Engineer: This site mixes exposed hydrophobic side chains and backbone with charges of both signs, so a binder has to cover greasy surface without leaving polar groups unpaired. The target is a bacterial 2,3,4,5-tetrahydropyridine-2,6-dicarboxylate N-acetyltransferase.

Target sequence: MIINFMDKKPTVQEDVYISGTSVIIGDVTLKRNTNVWFGAVLRGDVASIIIGENTNVQENAIIHVDENEHVEVGEGCTIGHGAIIHGCKIGNNTLIGMGAIILNGAQIGNNTIVGAGSLVTQNKKFEDGVLILGNPAKVVRNLTEEEIKNNKKSCLGYIELSKKIKE

The starting design, an 81-residue minibinder: GEREELERRFRERAARIAADDPELRRQLDEVLDRAVEAGLPLQLFEADFHSLAINAETEEFRPQALRAGRALVERIERFLQ

Here is the predicted structure of the unmutated complex.
Amino acid sequence: MIINFMDKKPTVQEDVYISGTSVIIGDVTLKRNTNVWFGAVLRGDVASIIIGENTNVQENAIIHVDENEHVEVGEGCTIGHGAIIHGCKIGNNTLIGMGAIILNGAQIGNNTIVGAGSLVTQNKKFEDGVLILGNPAKVVRNLTEEEIKNNKKSCLGYIELSKKIKE
Amino acid sequence: GEREELERRFRERAARIAADDPELRRQLDEVLDRAVEAGLPLQLFEADFHSLAINAETEEFRPQALRAGRALVERIERFLQ
């Protein structure tokens, strides 16, 4: 379901999949090949949300903003089941594990994993290529090349699946 | 083939997720068996299995990974209903 909020309208580029049970509200940009799954809510009411190319937003994920706390998600990302993405920036080819919470002003790098159930507190900044775990979350180690490639493989698998469902 | 390789990767990840928890291991194997039998595309859970297998290797955060593994069983079961 796509909903305008005041003068703000969602922008949906080519080959985007939007589940019938998801809700996209206001100033939200979904770039090419993004796929938004069942029950997800993206609400760009007081600031903007940009979802980069090829990124999947899995079931029941919540993406919301605050005044001057925009959300930017890079290309090729995975936003896991039930994750909460709030007023933060996420780089490219990054996997946000299921049920993870990312708060205002946080910055997550490229080629990174935020582990399932982790809490990234306000204004935390993490570099590229790291494994981030815990509540509160911290860097645990660098990811391997294979782990980074598996982020991409997972993302590509979601795009393929979204095209089969659309048919 | 490709399907068999995909299943093998998921089984390997299940073993890593539940290395010290035989009950969770049985639950993960069971839901995977049911998902394959039902024709549920395992790709729906690729990121979950990938990331949780990594989470579970870090001893300090293993309790967090095990809680997430139990939640994953429940999520797959919902898809099978």
């Amino acid at each position: 379901m796509i909903i305008n909020f005041m003068d703000k309208k969602p922008t949906v580029q080519e080959d985007v999949y939007i589940s019938g049970t998801s809700v996209i509200i206001g100033d939200v940009t979904l770039k090419r090949n993004t796929n938004v799954w069942f029950g997800a809510v993206l609400r760009g009411d007081v600031a903007s949300i940009i979802i980069g190319e090829n990124t999947n937003v899995q079931e029941n994920a919540i993406i919301h903003v605050d005044e001057n706390e925009h959300v930017e998600v890079g290309e090729g990302c995975t936003i896991g089941h039930g994750a909460i993405i709030h007023g933060c920036k996420i780089g490219n080819n990054t996997l946000i594990g299921m049920g993870a919470i990312i708060l205002n002003g946080a910055q997550i790098g490229n080629n990174t994993i935020v582990g399932a159930g982790s809490l990234v507190t306000q204004n935390k900044k993490f570099e590229d290529g790291v494994l981030i775990l815990g509540n509160p979350a911290k860097v645990v180690r660098n990811l391997t090349e294979e782990e980074i490639k598996n982020n991409k493989k997972s993302c590509l698998g979601y795009i393929e699946l979204s095209k089969k469902i659309k048919e | 083939g490709e399907r068999e390789e995909l299943e093998r990767r998921f089984r390997e990840r299940a073993a890593r997720i539940a290395a010290d928890d035989p009950e969770l291991r049985r639950q993960l194997d069971e839901v995977l068996d049911r998902a394959v039998e039902a024709g549920l595309p395992l790709q729906l859970f690729e990121a979950d299995f990938h990331s949780l297998a990594i989470n579970a290797e870090t001893e300090e955060f293993r309790p967090q990974a095990l809680r997430a593994g139990r939640a994953l069983v429940e999520r797959i079961e919902r898809f099978l209903q």

Analyst: The binder meets it mainly through helices 3 and 4 and the loop between them. Every structure and outcome here is a computed prediction, unverified by measurement. Each mutant is compared with the reference, the best design so far.

Engineer: Is Glu46Met with His50Ala bad news for binding?

Analyst: Yes, predicted binding falls sharply. In helix 3, Glu46 rests against the target's Ser154, while His50 touches Ile113, Glu147 and Asn150 and hydrogen-bonds to Asn151 and the Glu147 backbone. The mutant has no reliable modelled pose. Alanine cannot supply those bonds, a plausible cause, but either replacement could be responsible.

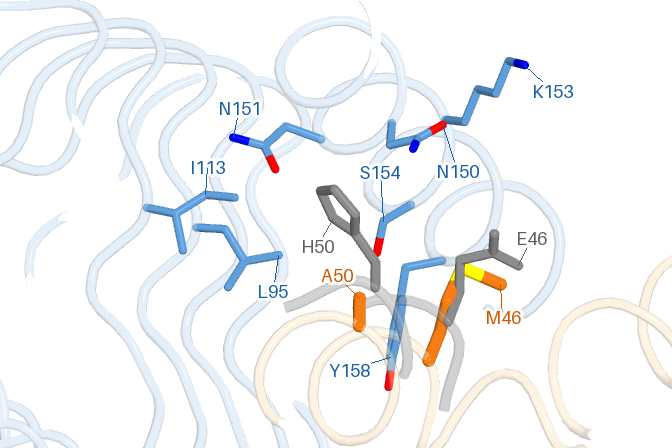
His50Ala and Glu46Met near the target's Asn150, Asn151 and Ser154, with old side chains gray, new ones orange and target residues blue. The close-ups each come from a single predicted structure, whose polar contacts are dashed; some don't hold up in repeat predictions, and the text doesn't count them.

Engineer: Does Asn55Gln make the binder bind better?

Analyst: Yes, predicted binding rises greatly. Asn55, in helix 3, touches only the target's Leu133. Glutamine keeps that contact, adds Gly115 and hydrogen-bonds to the Ala116 backbone, probably because the extra methylene brings its amide within reach. Elsewhere, the binder's Arg75 gains bonds to Glu59 and His81, while its Gln64 loses one to Ser118. This becomes the reference.

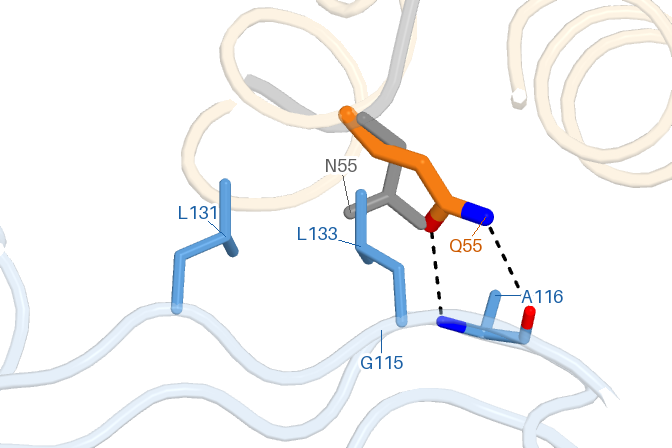
Asn55Gln beside the target's Gly115, Ala116 and Leu133.

Engineer: Are Thr58Glu and Ala71Arg tolerated together without loss of affinity?

Analyst: Yes, and predicted affinity improves. Thr58, in the loop, lies against the target's Leu133. Glutamate spreads across Leu131, Leu133 and Val140 and forms a salt bridge with Arg141. Position 71, in helix 4, only grazes Met98 either way. The contacts point to Glu58, though this pair cannot settle the credit. Both enter the reference.

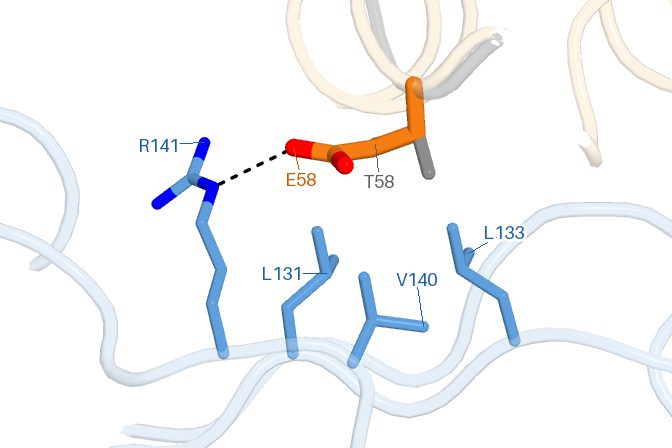
Thr58Glu with the target's Leu131, Leu133, Val140 and Arg141.

Engineer: Does Asp48Leu hurt binding?

Analyst: Yes, it is predicted to hurt. Asp48, in helix 3, hydrogen-bonds to the target's His81. Leucine merely packs against His81 and Met98, and the binder's Arg75 loses its bonds to Glu59 and His81. Hydrophobic contact seems a poor substitute in this polar cluster, so Asp48 stays.

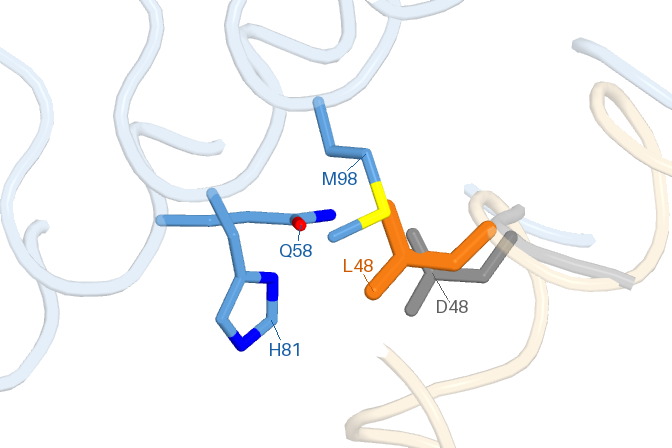
Asp48Leu next to the target's His81 and Met98.

Engineer: Does Arg9Lys with Glu60Met bind better or worse than the reference?

Analyst: Worse, by prediction. Position 9, in helix 1, remains a positive charge near the target's Lys153. In the loop, Glu60 gives up its salt bridge with Lys138, methionine finds no lasting partner, and neighboring Phe61 loses touch with that lysine. The loop change is the likelier cause, though it is not isolated.

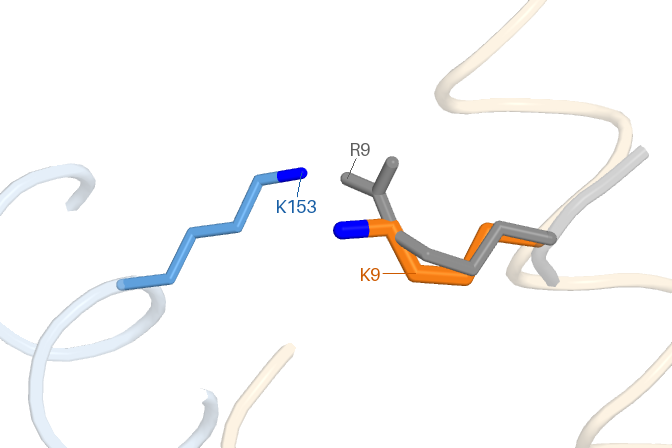
Arg9Lys near the target's Lys153.

Engineer: Can I order Ile54Trp without worrying about losing binding?

Analyst: No, expect a large drop. Ile54, in helix 3, fits against the target's Leu131 and Glu147. Tryptophan keeps only Glu147, and contacts shift as far away as the binder's Gln64 and Arg75. The indole may be too bulky to let the helix settle.

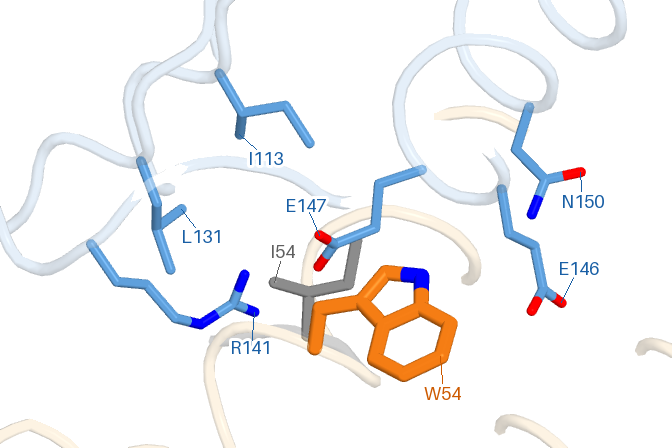
Ile54Trp among the target's Ile113, Leu131 and Glu147.

Engineer: Is Glu58Lys bad news for binding?

Analyst: Yes, modelled binding weakens. Lysine touches the target's Val140 and Arg141, but loses both leucines and turns the salt bridge into a meeting of like charges. The binder's Glu57 pairs with Arg141 instead, apparently without making up the loss. This single replacement shows that Glu58 matters in the model.

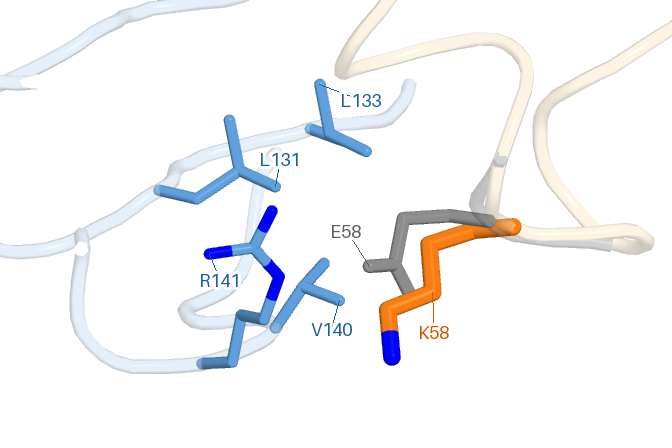
Glu58Lys facing the target's Val140 and Arg141.

Engineer: Does Ile54His with Glu58Val improve binding?

Analyst: No, predicted binding is much worse. Histidine gains a hydrogen bond to the target's Glu147 but lets go of Leu131. Valine retains only Leu133, with no salt bridge. Neither position now covers Leu131, which may contribute, although the two effects cannot be separated.

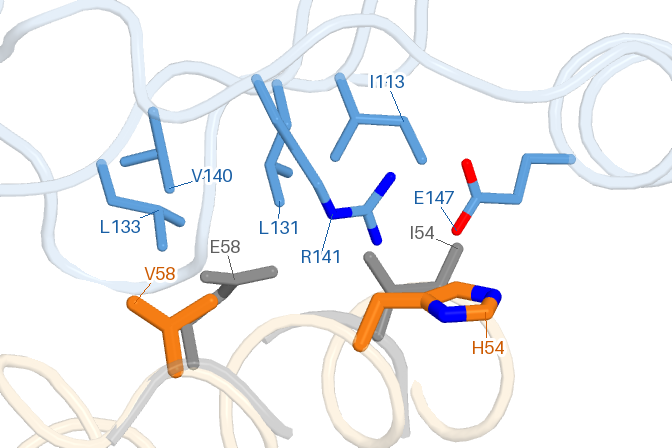
Ile54His and Glu58Val around the target's Leu131, Leu133, Arg141 and Glu147.

Engineer: Is Leu44Pro with Glu58Asp tolerated without loss of affinity?

Analyst: No, computed affinity falls. In helix 3, proline preserves Leu44's backbone hydrogen bond to the target's Tyr158 and its contact with Leu161. Aspartate keeps the negative charge but touches only Leu133, losing Leu131, Val140 and Arg141. That suggests length matters along with charge, though proline may carry its own cost.

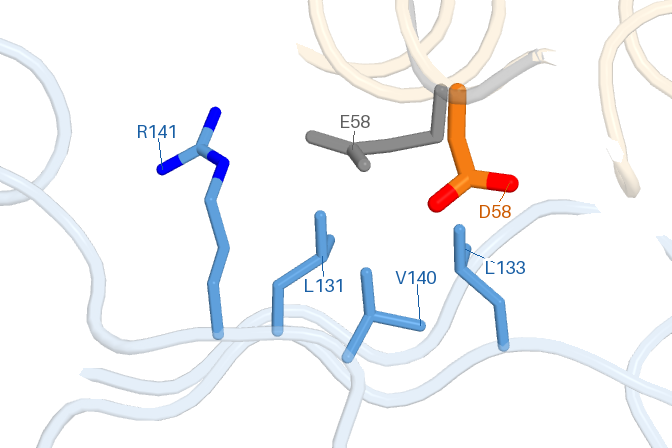
Glu58Asp with the target's Leu131, Leu133, Val140 and Arg141.

Engineer: Does Ile54Trp with Phe61Val hurt binding?

Analyst: Yes, severely, as modelled, and no dependable bound arrangement emerges. In the reference, the loop's Phe61 covers the target's Leu133, Gly134, Lys138 and Val140, a span valine is unlikely to match. But Ile54Trp is already very damaging alone, so valine's share is uncertain.

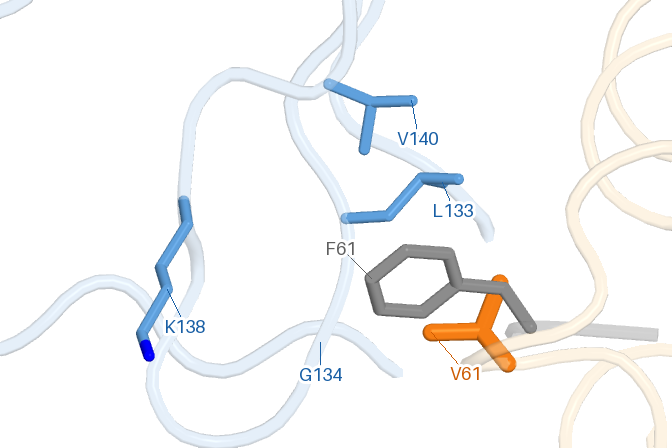
Phe61Val by the target's Leu133, Gly134, Lys138 and Val140.

Engineer: Is Arg13Pro with Arg75His better or worse than the reference?

Analyst: Neither, predicted binding is about the same. Arg13, in helix 1, only brushes the target's Asn150, and proline makes no steady contact. In helix 4, histidine still lies against Glu59 and His81 but lacks Arg75's salt bridge and hydrogen bond. Those bonds appear dispensable, though proline remains a risk inside a helix. The reference stands.

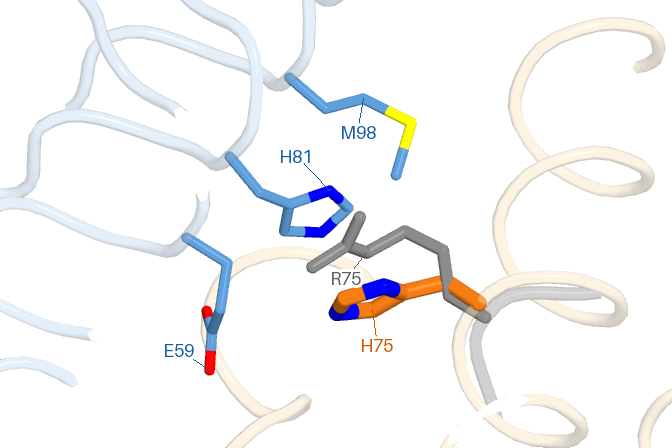
Arg75His beside the target's Glu59 and His81.

Engineer: Can I order Arg9Asp with Phe79Arg and keep the binding?

Analyst: Yes, it is expected to hold steady. Asp9 turns a like-charge encounter with the target's Lys153 into a salt bridge, and the binder's Glu46 pairs with that lysine too. In helix 4, Arg79 bridges to Glu59, which phenylalanine hardly reaches. The contacts don't explain the lack of gain; perhaps water competes for these charges. Neither replacement is kept.

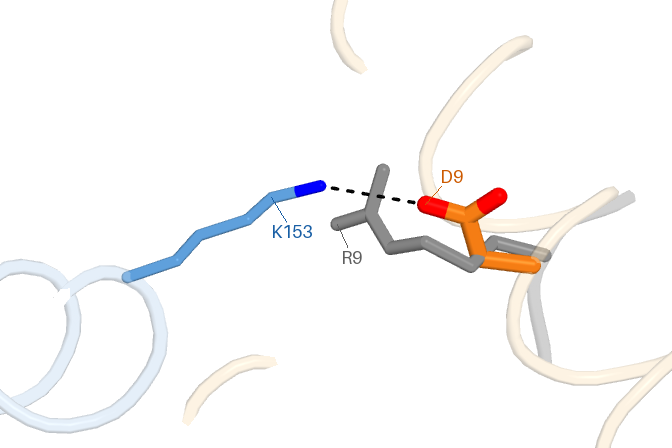
Arg9Asp near the target's Lys153.

Engineer: Is Ala47Ser bad news for binding?

Analyst: No, neither good nor bad in the prediction. Ala47, in helix 3, sits against the target's Leu95. Serine exchanges that for a hydrogen bond to the target's Gln58, seemingly an even trade between small side chains. Alanine stays.

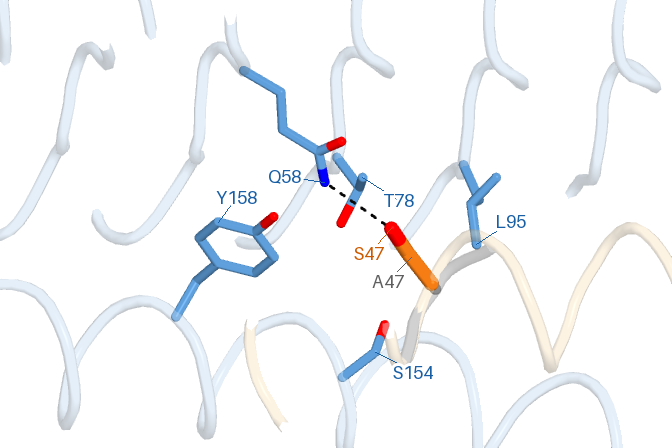
Ala47Ser with the target's Gln58 and Leu95.

Engineer: Does Ala47Tyr make it bind better?

Analyst: No, it is predicted to bind far worse. Besides Leu95, tyrosine touches the target's Gln58, Thr78, Gly80, His81 and Gly97 and hydrogen-bonds to the Met98 backbone. Since alanine and serine both fit, I infer that the ring crowds a tight space. More contact need not mean a better fit.

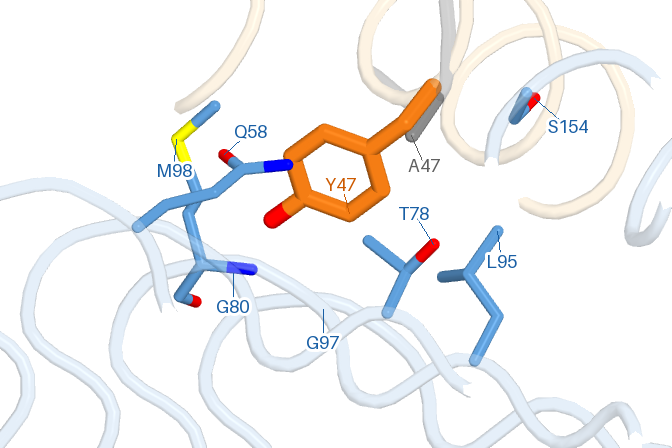
Ala47Tyr among the target's Gln58, Thr78, Leu95 and Met98.

Engineer: Is Phe79Tyr tolerated without loss of affinity?

Analyst: Yes, with predicted affinity unchanged. The added hydroxyl allows a hydrogen bond to the target's Glu59, where phenylalanine makes only glancing contact. As with arginine here, a new polar partner brings no evident benefit, so Phe79 remains.

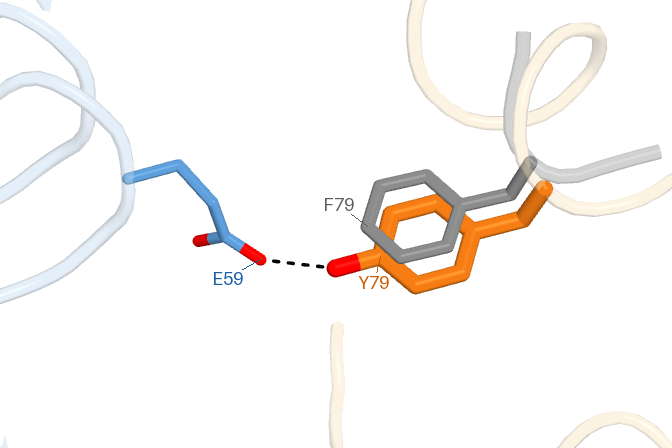
Phe79Tyr beside the target's Glu59.

Engineer: Does Gln55Asn with Glu58Thr hurt binding?

Analyst: Yes, the predicted loss is large. Both return to their starting residues. Asparagine loses the target's Gly115 and the Ala116 backbone bond, while threonine keeps Leu133 and Val140 but loses Leu131 and Arg141. The binder's Arg71 is still present, so it evidently cannot stand in for these longer side chains.

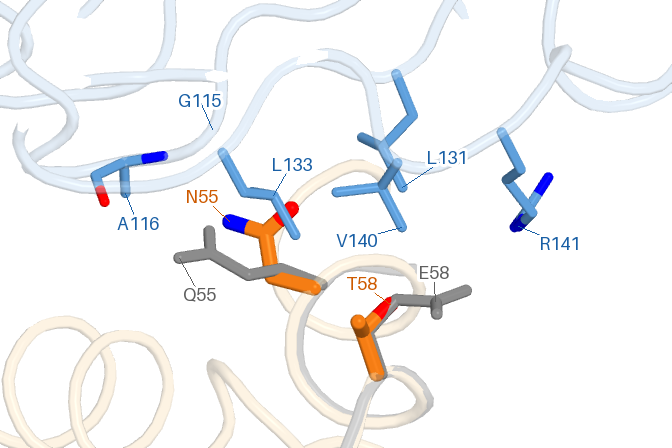
Gln55Asn and Glu58Thr near the target's Ala116, Leu131, Leu133 and Arg141.

Engineer: Is Leu52His better or worse than the reference?

Analyst: Much worse, in the model. Leu52, in helix 3, scarcely meets the target's Ala116. Histidine presses against Ala116 and Met98, and the binder's Gln64 loses its hydrogen bond to the Gly117 backbone. A polar ring may suit these nonpolar neighbors poorly, or disturb the binder's own packing.

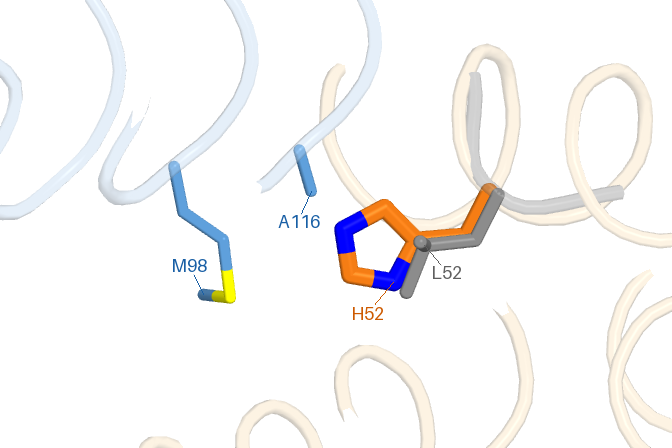
Leu52His next to the target's Met98 and Ala116.

Engineer: Can I order Leu44Ser with Glu58Arg without risking binding?

Analyst: No, predicted binding drops steeply. Serine keeps the backbone bond to the target's Tyr158 but loses Leu161. Arginine holds only Val140, giving up both leucines and the salt bridge, and the binder's Glu57 again takes over Arg141. A positive charge at 58 probably costs something, as with lysine, and the lost packing at 44 may add to it.

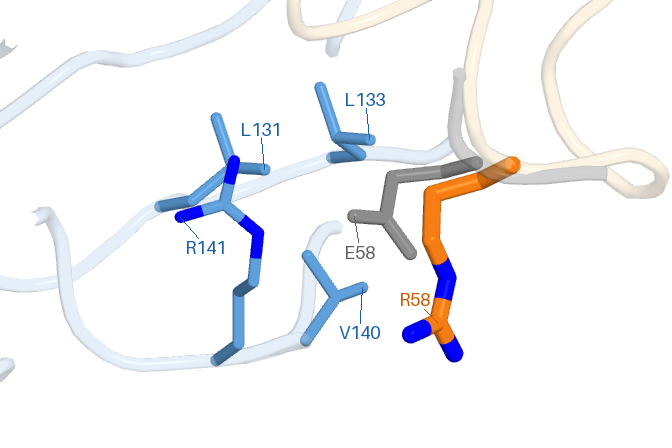
Glu58Arg with the target's Leu131, Leu133, Val140 and Arg141.

Engineer: Which design comes out best overall?

Analyst: The one carrying Asn55Gln, Thr58Glu and Ala71Arg. It is predicted to bind far better than the start, with a confidently modelled interface.

Final sequence: GEREELERRFRERAARIAADDPELRRQLDEVLDRAVEAGLPLQLFEADFHSLAIQAEEEEFRPQALRAGRRLVERIERFLQ

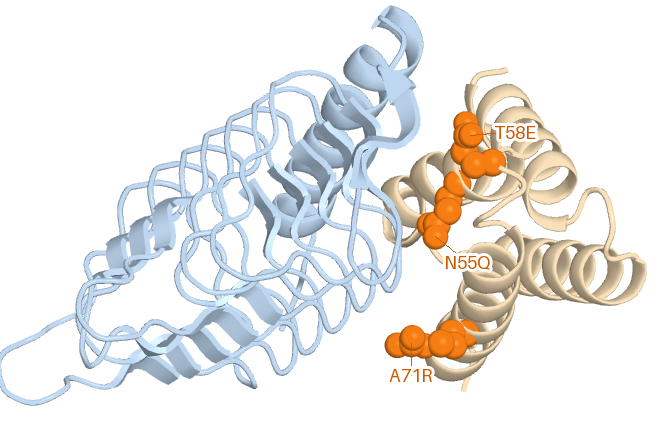
The final complex, with the target pale blue, the binder pale orange and side chains that differ from the start as orange spheres.

Engineer: So what does this target want from a binder?

Analyst: The predictions favor side chains with the right reach around the target's Leu131, Leu133 and Val140. That means a compact hydrophobe like isoleucine at binder position 54, glutamine at 55 to reach the Ala116 backbone, and glutamate at 58 to cover the patch and pair with Arg141. They also favor Asp48 against His81, leucine at 52 and a small residue at 47. Leu44, His50, Glu60 and Phe61 look worth keeping, though the evidence comes only from paired replacements.

Avoid bulky rings at 47 and 54, histidine at 52, leucine at 48, and short or positive side chains at 58. Extra polar bonds from positions 9 and 79 bring no predicted gain.